# Enhancer of rudimentary homolog and a nanobody: learning from edits

The target is enhancer of rudimentary homolog from Galdieria.

Target sequence: MGFSPVLVLVQWNRNKSSKTFYEYPSLEEALQGLCSWYENQLRQVQPHLVRIRYEANDLLHFLQQLTQLECLLYDSREGKYIPYGKEWIKQRMLGFLTRKANMK

Starting nanobody: QVQLQESGGGLVEAGGSLRLSCLGSGLFDILFYTGWFRQAPGKEREFVASILIFARITNYADSVKGRFTISRDNAKNTVYLQMSSLKPEDTAVYYCAGKAFFSDLVWGQGTQVTVSS

Predicted complex (target, then binder):
């Protein structure tokens, strides 16, 4: 059984049945995954748009509205996942979006 | 949870104007999407207008562009549809809709708009 370096725990809304988790091979891919969640939600209400446009603050607002959001990074020295909360994730997301904008 | 309630429908002459209101209760600010749909007798419910991402992006059906304006006042938990240059073809029950992330659309009960010629 393989392990994932990053787990993202999320509760989408107040309904406890909306709790789930996602596995990612890296923090960068986890942050991209969060962007994709948001983009997919936008696409569901605008199915005719070819390109989805949003600003960084829109994405951060999306993350803030999630009932729960935690990023668990595997620490091989301790043999366990270290949890990081919503504010930490938002700060890393800002850095990620900045790097992504500079590459294009 | 959010509940939506429309108001402001009624009878209006062709060429006239009408403003619909959609009041949200509960956690209105979690709705990233709010919009208006309408359903005429014997027809499918159709899209009219929407506001996405805190009133930054608006969309309109081609049939209402230039005549209808959607707006959202977050302080009042209300979405508006200002209708002008009304036509008999605009006669329908108008529904307010909203969506939070990873949830189904929430619908109001509807308000009747009747445009006489």
């Amino acid at each position: 059984m393989g392990f994932s370096p990053v787990l993202v725990l999320v509760q989408w809304n107040r309904n406890k049945s909306s709790k789930t988790f996602y596995e990612y091979p890296s923090l960068e891919e986890a942050l991209q995954g969060l962007c994709s969640w948001y983009e997919n939600q936008l696409r569901q209400v605008q199915p005719h748009l070819v390109r989805i446009r949003y600003e960084a603050n829109d994405l951060l607002h999306f993350l803030q509205q999630l009932t729960q959001l935690e990023c668990l990074l595997y620490d091989s020295r301790e043999g366990k996942y270290i949890p990081y909360g919503k504010e930490w994730i938002k700060q890393r997301m800002l850095g990620f979006l900045t790097r992504k904008a500079n590459m294009k | 949870q959010v509940q939506l309630q429309e108001s402001g429908g009624g009878l209006v002459e062709a060429g006239g104007s009408l403003r619909l209101s959609c009041l949200g209760s509960g956690l209105f600010d979690i709705l990233f999407y709010t919009g208006w749909f309408r359903q005429a007798p014997g027809k499918e419910r159709e899209f009219v207008a929407s506001i996405l991402i805190f009133a930054r992006i608006t969309n309109y059906a081609d049939s209402v562009k230039g005549r209808f304006t959607i707006s959202r006042d977050n302080a009042k938990n209300t979405v508006y549809l200002q209708m002008s240059s009304l036509k008999p073809e605009d006669t329908a029950v108008y529904y307010c809709a909203g969506k939070a992330f990873f949830s189904d659309l929430v619908w109001g009960q509807g308000t009747q708009v009747t445009v006489s010629s």

Structures and effects on binding alike are computed here; nothing has been measured in an experiment.

## 1. Leu52Met/Phe54Ile/Ala100Val

The first trial makes three edits, numbered sequentially along the nanobody chain: Leu52Met and Phe54Ile in CDR2, the second binding loop, and Ala100Val in CDR3, the third. Together they are predicted to bind worse than the starting design, so none is kept. In that design, Leu52 packs against the target's Leu42 and Gln46, Phe54 against the target's His61, while Ala100 only grazes the target's Gln41. The edited version has no reliable modelled placement, so its contacts can't be read. All three replacements are nonpolar, and nothing here separates their effects.

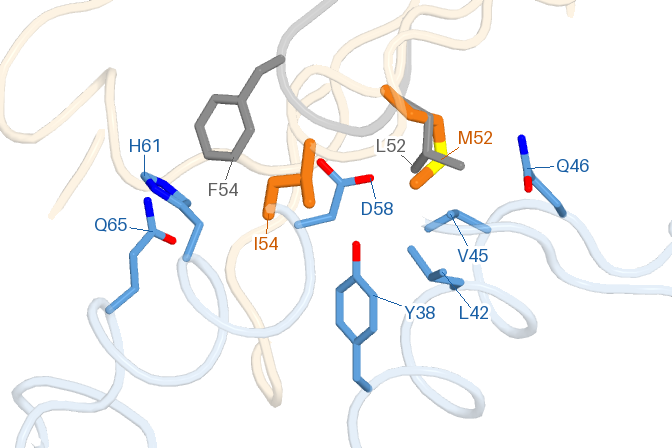
Close-up of Phe54Ile and Leu52Met laid onto the earlier design's pose, with old side chains gray, new ones orange and target residues, including Leu42, Gln46 and His61, blue. The close-ups each come from a single predicted structure, whose polar contacts are dashed; some don't hold up in repeat predictions, and the text doesn't count them.

## 2. Phe54Arg/Phe101His

This trial pairs Phe54Arg in CDR2 with Phe101His in CDR3. The predicted effect is negative, and the starting design remains the working design. Before the edits, Phe54 lies against the target's His61, and Phe101 packs among the target's Tyr38, Gln41 and Phe62. No dependable pose emerges afterwards. Two greasy aromatic rings have become more polar side chains, which may suit the space around Tyr38 and Phe62 poorly, but the pair can't be untangled.

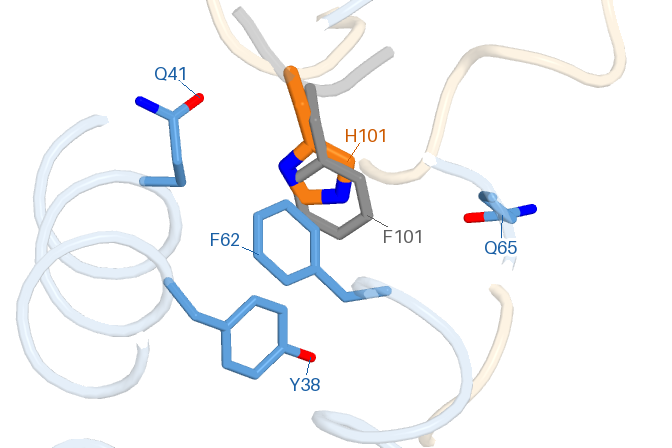
Close-up of Phe101His with the target's Tyr38, Gln41, Phe62 and Gln65.

## 3. Phe54His

Here a single edit, Phe54His, changes the CDR2 residue facing the target's His61. Predicted binding is improved, and His54 joins the working design. Phe54 only packs against His61; His54 still packs there and adds a hydrogen bond to it. Elsewhere, Phe101 gains contact with the target's Gln65. A likely reason is that histidine keeps an aromatic ring while adding the polarity that phenylalanine lacks.

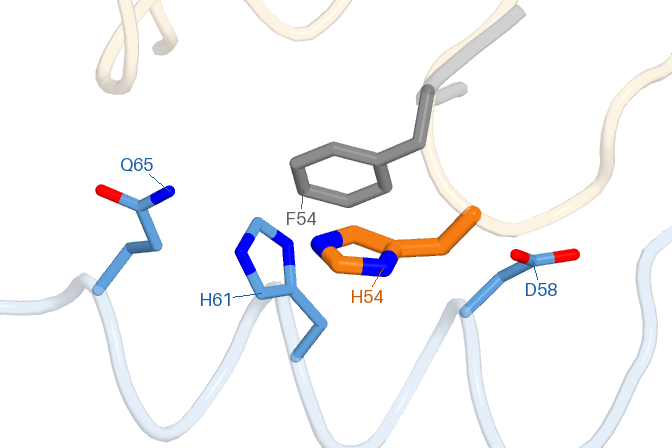
Close-up of Phe54His with the target's Asp58, His61 and Gln65.

## 4. Lys99Met

Lys99Met alters a residue at the start of CDR3. The edit is predicted to weaken binding, so Lys99 stays. In the working design, Lys99 hydrogen-bonds to the target's Gln44 and packs against both Gln44 and the target's Val45. The methionine version has no trustworthy pose. Methionine is also long and flexible, but it has no charged amine to offer a polar neighbor such as Gln44, which probably accounts for at least part of the loss.

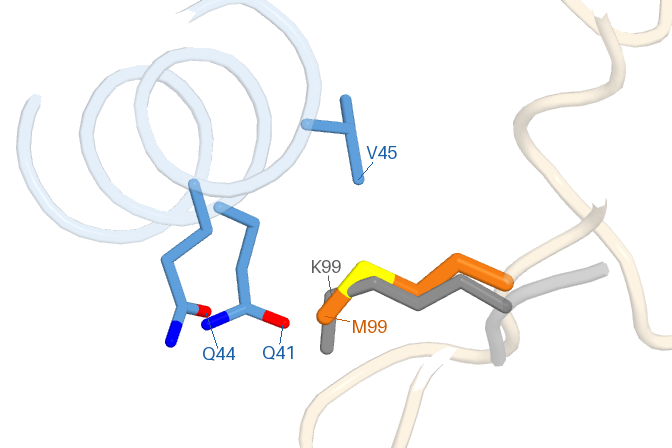
Close-up of Lys99Met with the target's Gln41, Gln44 and Val45.

## 5. Ile30His/Ser103Glu

Two edits arrive together: Ile30His in CDR1, the first binding loop, and Ser103Glu in CDR3. The pair is predicted to bind better, and both edits are carried forward. Position 30 makes only a slight contact with the target's Gln65, before and after. Ser103 has no steady partner, whereas Glu103 lightly touches the target's Asn13. Next to it, the backbone of Phe102 gains a hydrogen bond to Asn13. More polar side chains may suit these lightly contacted positions, though the trial can't say which edit matters.

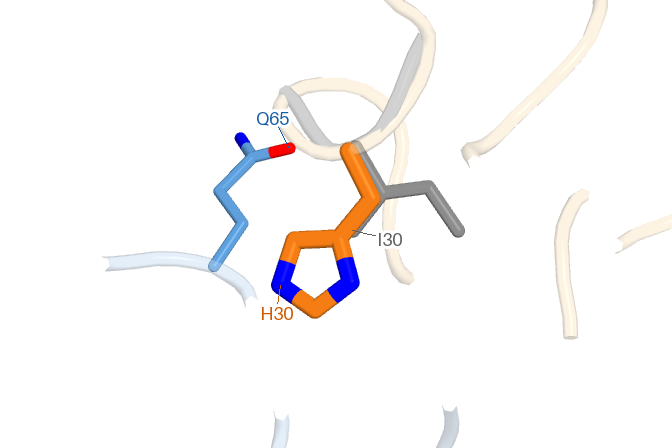
Close-up of Ile30His with the target's Gln65.

## 6. Asn59Trp/Ala100Leu/Phe102Arg

This trial combines Asn59Trp, just beyond the main CDR2 contacts, with Ala100Leu and Phe102Arg in CDR3. It is predicted to bind much worse, and the working design is unchanged. There, Asn59 and Ala100 make only slight contacts, with the target's His48 and Gln41 respectively. Phe102 does far more: its ring packs on the target's Trp12, Gln41, Phe62 and Leu66, and its backbone hydrogen-bonds to Asn13 and Gln41. The new pose is too uncertain to interpret. Placing a charged arginine in that largely nonpolar setting is a plausible problem, but the two bulky additions could also contribute.

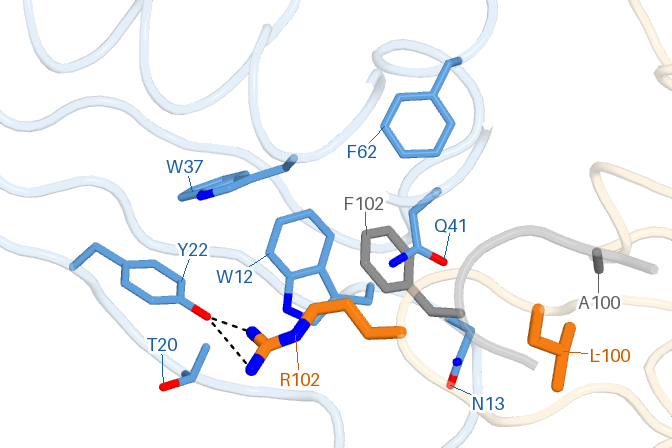
Close-up of Phe102Arg and Ala100Leu with target residues including Trp12, Asn13, Gln41 and Phe62.

## 7. Tyr33Leu

The edit is Tyr33Leu, in CDR1. Predicted binding is reduced, and Tyr33 is retained. Tyrosine packs on the target's Val45; leucine does so too and also reaches the target's Gln46. Around it, Phe32 trades Val45 for the target's Tyr38, Ser50 gains a hydrogen bond to Gln46, and Leu52 gains contact with the target's Tyr54. Phe102, however, loses its backbone bond to Asn13 and its packing on Leu66. With contacts both won and lost, the picture doesn't clearly explain the drop; the missing aromatic ring is one possibility.

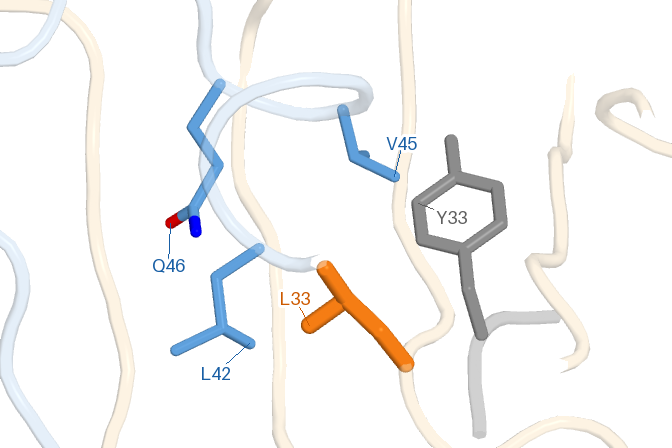
Close-up of Tyr33Leu with the target's Leu42, Val45 and Gln46.

## 8. His30Val/Phe32Pro/Asn59Ile

His30Val and Phe32Pro, both in CDR1, are tried with Asn59Ile near CDR2. The combination is predicted to weaken binding greatly, and nothing is adopted. His30 and Asn59 only brush the target, at Gln65 and His48, while Phe32 packs firmly on the target's Gln41, Leu42 and Val45. No reliable pose is available for the variant. Proline removes Phe32's aromatic ring and is unusually rigid, so it is a reasonable suspect, though not an isolated one.

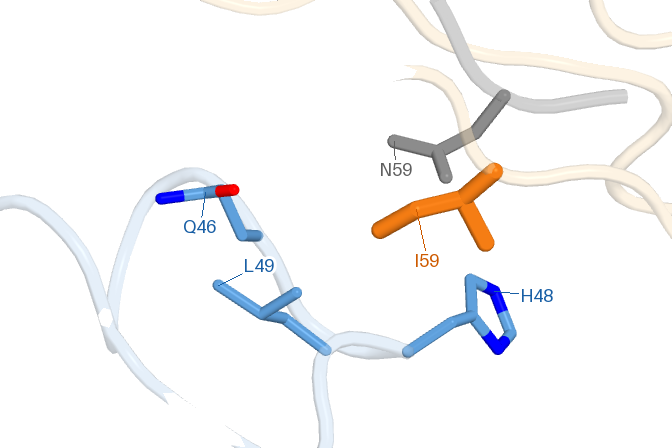
Close-up of Asn59Ile with the target's Gln46, His48 and Leu49.

## 9. Leu52Val

Leu52Val shortens a nonpolar CDR2 side chain by one carbon. Predicted binding is essentially unchanged, and the working design keeps leucine. Leu52 packs on the target's Leu42; Val52 instead packs on the target's Gln46. One modest contact replaces another, which may be why the prediction hardly moves.

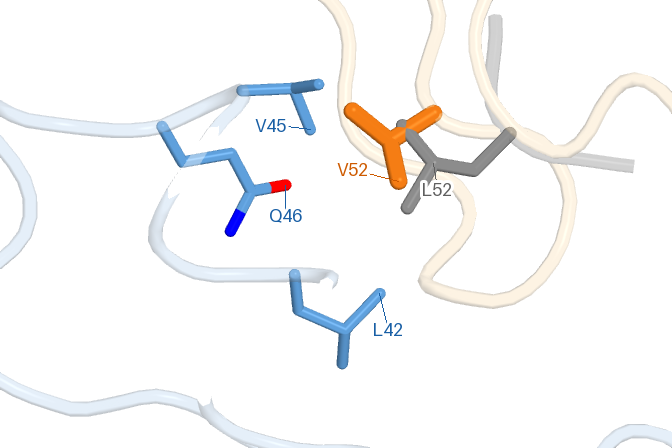
Close-up of Leu52Val with the target's Leu42, Val45 and Gln46.

## 10. Glu103Asn

Glu103Asn tests a CDR3 position on its own. It is predicted to bind worse than the working design, so Glu103 remains. The glutamate makes a light contact with the target's Asn13, and the asparagine makes no steady contact at all. Asparagine is polar but shorter and uncharged, so reach, charge or both may matter. The contact lost is small, which leaves the explanation tentative.

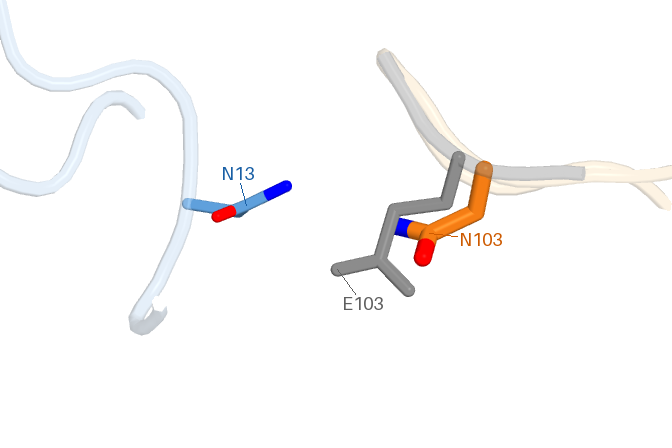
Close-up of Glu103Asn with the target's Asn13.

## 11. Phe32Ile/Tyr33Met/Glu103Gln

Three edits are made: Phe32Ile and Tyr33Met side by side in CDR1, and Glu103Gln in CDR3. The predicted effect is strongly negative, and all three are dropped. Phe32 had been packing on the target's Gln41, Leu42 and Val45, Tyr33 on Val45, and Glu103 lightly on Asn13. The variant yields no pose firm enough to compare. Two neighboring aromatic rings disappear at once, a likely cost for a surface they both pack against, but the share owed to each edit is unknown.

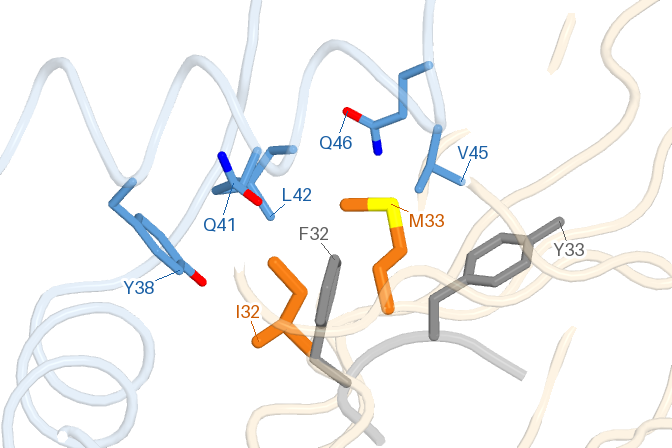
Close-up of Phe32Ile and Tyr33Met with the target's Tyr38, Gln41, Leu42, Val45 and Gln46.

## 12. Phe32Leu

Phe32Leu changes only the CDR1 residue that packs on the target's Gln41, Leu42 and Val45. This edit alone is predicted to bind much worse, so Phe32 stays. The modelled placement is again unreliable, which hides any replacement contacts. Since leucine is also nonpolar, greasiness by itself seems insufficient here; the broad, flat aromatic ring is probably what counts.

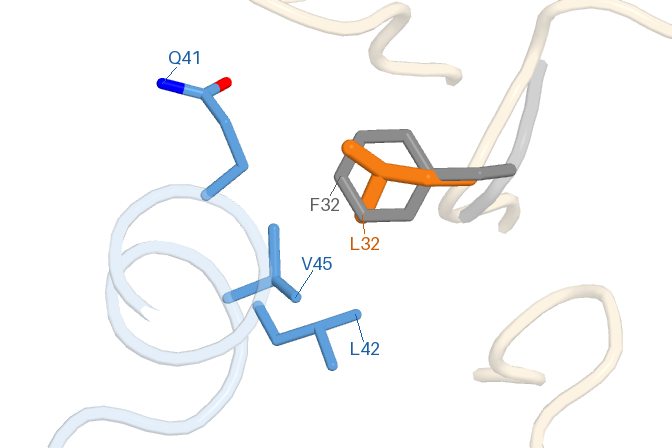
Close-up of Phe32Leu with the target's Gln41, Leu42 and Val45.

## 13. Phe101Arg

Phe101Arg puts a long, positively charged side chain in the middle of CDR3. It is predicted to weaken binding by a large margin, and the working design keeps phenylalanine. Phe101 packs on the target's Tyr38, Gln41 and Phe62. What arginine does instead can't be judged, as its pose isn't dependable. A charge is likely to be a poor substitute for a nonpolar ring beside Tyr38 and Phe62.

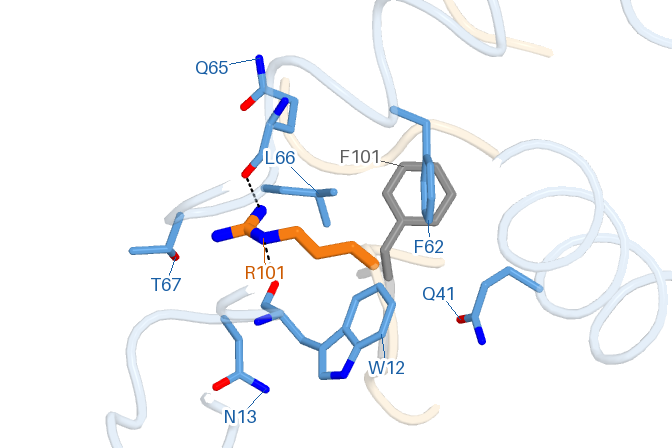
Close-up of Phe101Arg with target residues including Trp12, Gln41, Phe62 and Gln65.

## 14. Ala55Ser

Ala55Ser adds a single hydroxyl group in CDR2. The edit is predicted to strengthen binding and enters the working design. Ala55 only grazes the target's Asp58. Ser55 hydrogen-bonds to Asp58 through both its side chain and its backbone, and packs on the target's Glu55. Nearby, Ile57 gains contacts with the target's Arg53, Tyr54 and Glu55. On the other side of the ledger, Phe32 loses Val45 and the backbone of Phe102 loses its bond to Asn13. A small polar side chain beside an acidic residue is a sensible match, and probably helps outweigh those losses.

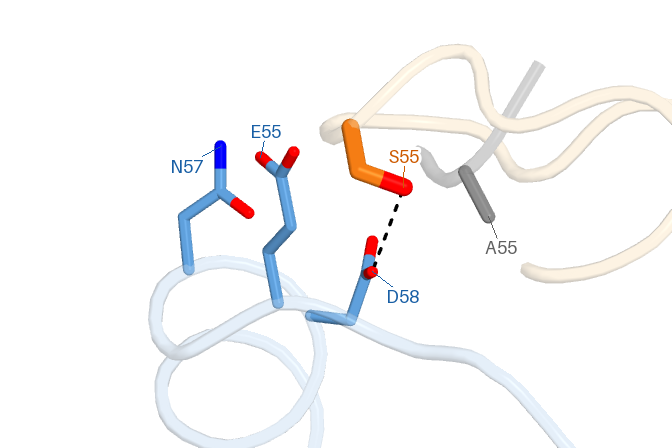
Close-up of Ala55Ser with the target's Glu55, Asn57 and Asp58.

## 15. Thr34Val/Ile57Gln/Phe102Tyr

This trial brings Thr34Val in CDR1, Ile57Gln in CDR2 and Phe102Tyr in CDR3. Together they are predicted to bind much better, and all three join the working design. Position 34 has no steady target contact either way. Ile57 gives up its packing on Arg53, Tyr54 and Glu55, and Gln57 hydrogen-bonds to the target's Gln46 instead. Tyr102 keeps the packing on Trp12, Gln41 and Phe62, adds Leu66, and its backbone bonds to both Asn13 and Gln41.

The whole pose also shifts. Asp29 gains a backbone hydrogen bond to Gln65, Phe32 exchanges Leu42 for Val45, and Leu52 regains Leu42. Ser55 falls back to a slight touch on Asp58. Tyrosine's mix of ring and hydroxyl may suit its mixed surroundings, but the gain belongs to the trio as far as anyone can tell.

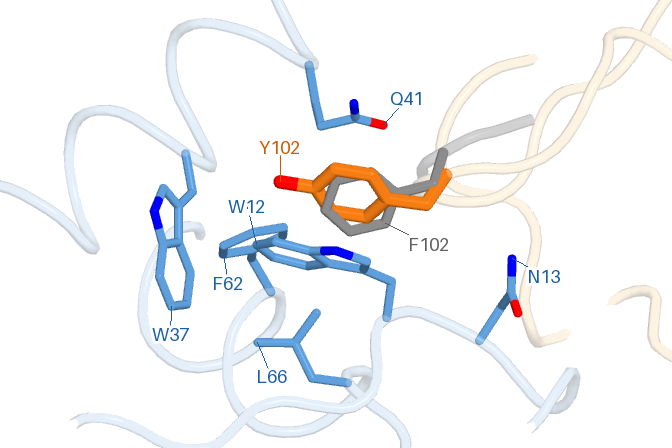
Close-up of Phe102Tyr with the target's Trp12, Asn13, Trp37, Gln41, Phe62 and Leu66.

## 16. Tyr33Leu/Ser55Ile

Tyr33Leu returns, now beside Ser55Ile in CDR2. The pair is predicted to bind much worse, and neither edit is kept. Leu33 packs on Val45 just as Tyr33 does. Ile55 actually gains packing, on the target's Leu42, Tyr54 and Asp58, where Ser55 has only its slight touch on Asp58. Yet Asp29 loses its backbone bond to Gln65, and His54 gives up its hydrogen bond to Asp58 and its packing on Asn57, while gaining a bond to His61. A bulky nonpolar group near Asp58 may disturb this polar patch, although Tyr33Leu, unfavorable alone in an earlier trial, may share the blame.

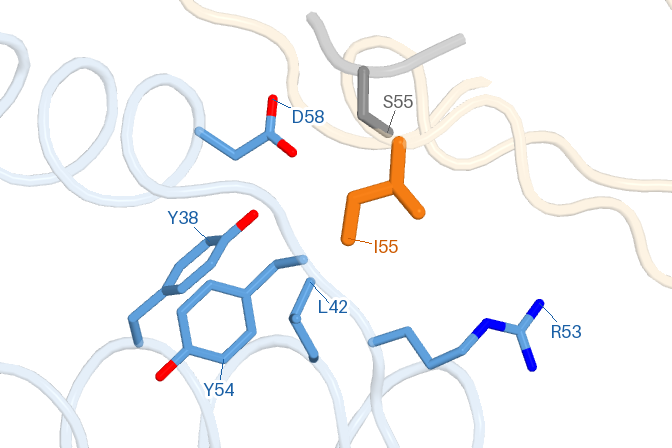
Close-up of Ser55Ile with the target's Tyr38, Leu42, Arg53, Tyr54 and Asp58.

## 17. Phe101Ala

Phe101Ala trims the central CDR3 side chain to a single methyl group. Predicted binding is sharply reduced, and Phe101 stays in place. The phenylalanine packs on the target's Tyr38, Gln41, Phe62 and Gln65; the alanine holds on to Phe62 alone. Phe32 shifts to reach Tyr38, Leu42 and Phe62 but lets go of Val45, while Asp29 loses its backbone bond to Gln65 and Leu52 its contact with Leu42. Alanine is probably just too small to fill the space the ring occupied.

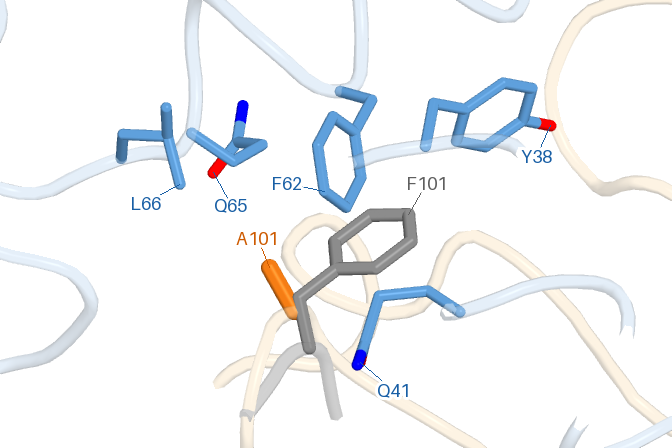
Close-up of Phe101Ala with the target's Tyr38, Gln41, Phe62, Gln65 and Leu66.

## 18. Asp29Phe/His30Glu/Tyr102Phe

Asp29Phe and His30Glu sit next to each other in CDR1, and Tyr102Phe is in CDR3. As a set they are predicted to bind worse, so the working design stands. Asp29's backbone bond to Gln65 gives way to slight contacts between Phe29 and the target's Arg14 and Gln65. Glu30 forms a salt bridge with Arg14, and Glu103 gains a hydrogen bond to Asn13. Phe102 keeps every contact listed for Tyr102. The lost backbone bond may matter, but the contacts don't settle why the new salt bridge fails to compensate.

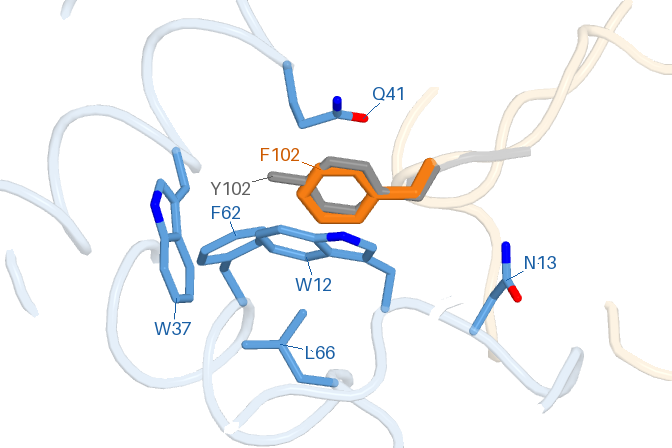
Close-up of Tyr102Phe with the target's Trp12, Asn13, Trp37, Gln41, Phe62 and Leu66.

## 19. Phe32Thr/Ser55Glu/Tyr102Leu

The edits are Phe32Thr in CDR1, Ser55Glu in CDR2 and Tyr102Leu in CDR3. The combination is predicted to bind far worse, and none is adopted. Phe32 packs on Gln41 and Val45, Ser55 lightly touches Asp58, and Tyr102 packs on Trp12, Gln41, Phe62 and Leu66 with backbone bonds to Asn13 and Gln41. The variant has no pose worth reading. Two aromatic rings are lost and a negative charge is placed near acidic Asp58; each is a plausible harm, and none is isolated.

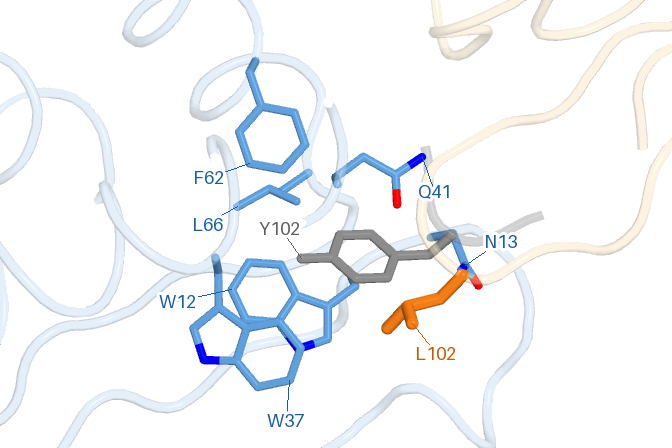
Close-up of Tyr102Leu with the target's Trp12, Asn13, Trp37, Gln41, Phe62 and Leu66.

## The final design

The best design overall is the one formed in trial 15. It carries Ile30His, Thr34Val, Phe54His, Ala55Ser, Ile57Gln, Phe102Tyr and Ser103Glu, and is predicted to bind much better than the start.

Final nanobody: QVQLQESGGGLVEAGGSLRLSCLGSGLFDHLFYVGWFRQAPGKEREFVASILIHSRQTNYADSVKGRFTISRDNAKNTVYLQMSSLKPEDTAVYYCAGKAFYEDLVWGQGTQVTVSS

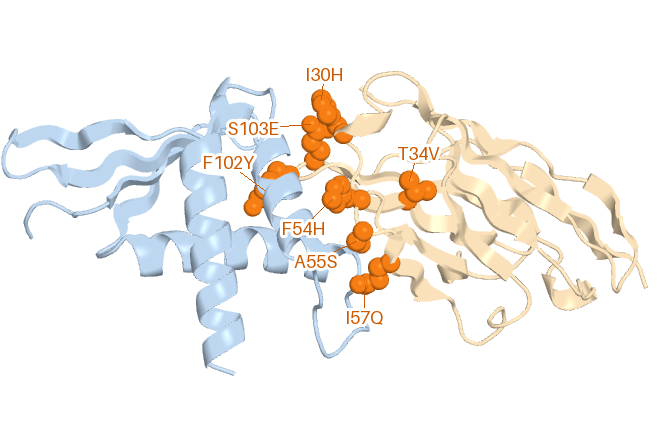
The whole final complex, with the target pale blue, the binder pale orange and the side chains that differ from the start shown as orange spheres.

## What this target wants from a binder

The predictions favor an aromatic core. Phe32 and Phe101 carry it, packing around the target's Tyr38, Gln41, Val45, Phe62 and Gln65. Single edits support both: leucine at 32, and arginine or alanine at 101, are each predicted to be much worse. Position 102 also seems to want a ring, with its backbone bonded to Asn13 and Gln41. Tyrosine belongs to the best combination, but its advantage over phenylalanine was never isolated. Tyr33 is favored over leucine, for reasons the contacts leave unclear.

Around that core, polarity appears to help. Histidine at 54 suits the patch formed by Asn57, Asp58 and His61, and a small serine at 55 is favored over alanine beside Asp58. Lysine at 99 is preferred to methionine, and glutamate at 103 to asparagine. Glutamine at 57 can bond to Gln46, and Asp29 offers a backbone bond to Gln65, but the value of each rests on combined edits. Position 52 is more tolerant: leucine and valine are predicted to perform alike.

What to avoid, on these predictions, is replacing the rings at 32 or 101, whether with a smaller side chain or, at 101, a charged one. Bulky or acidic groups at 55 look risky too, as does arginine at 102, though those warnings come only from edits made in company.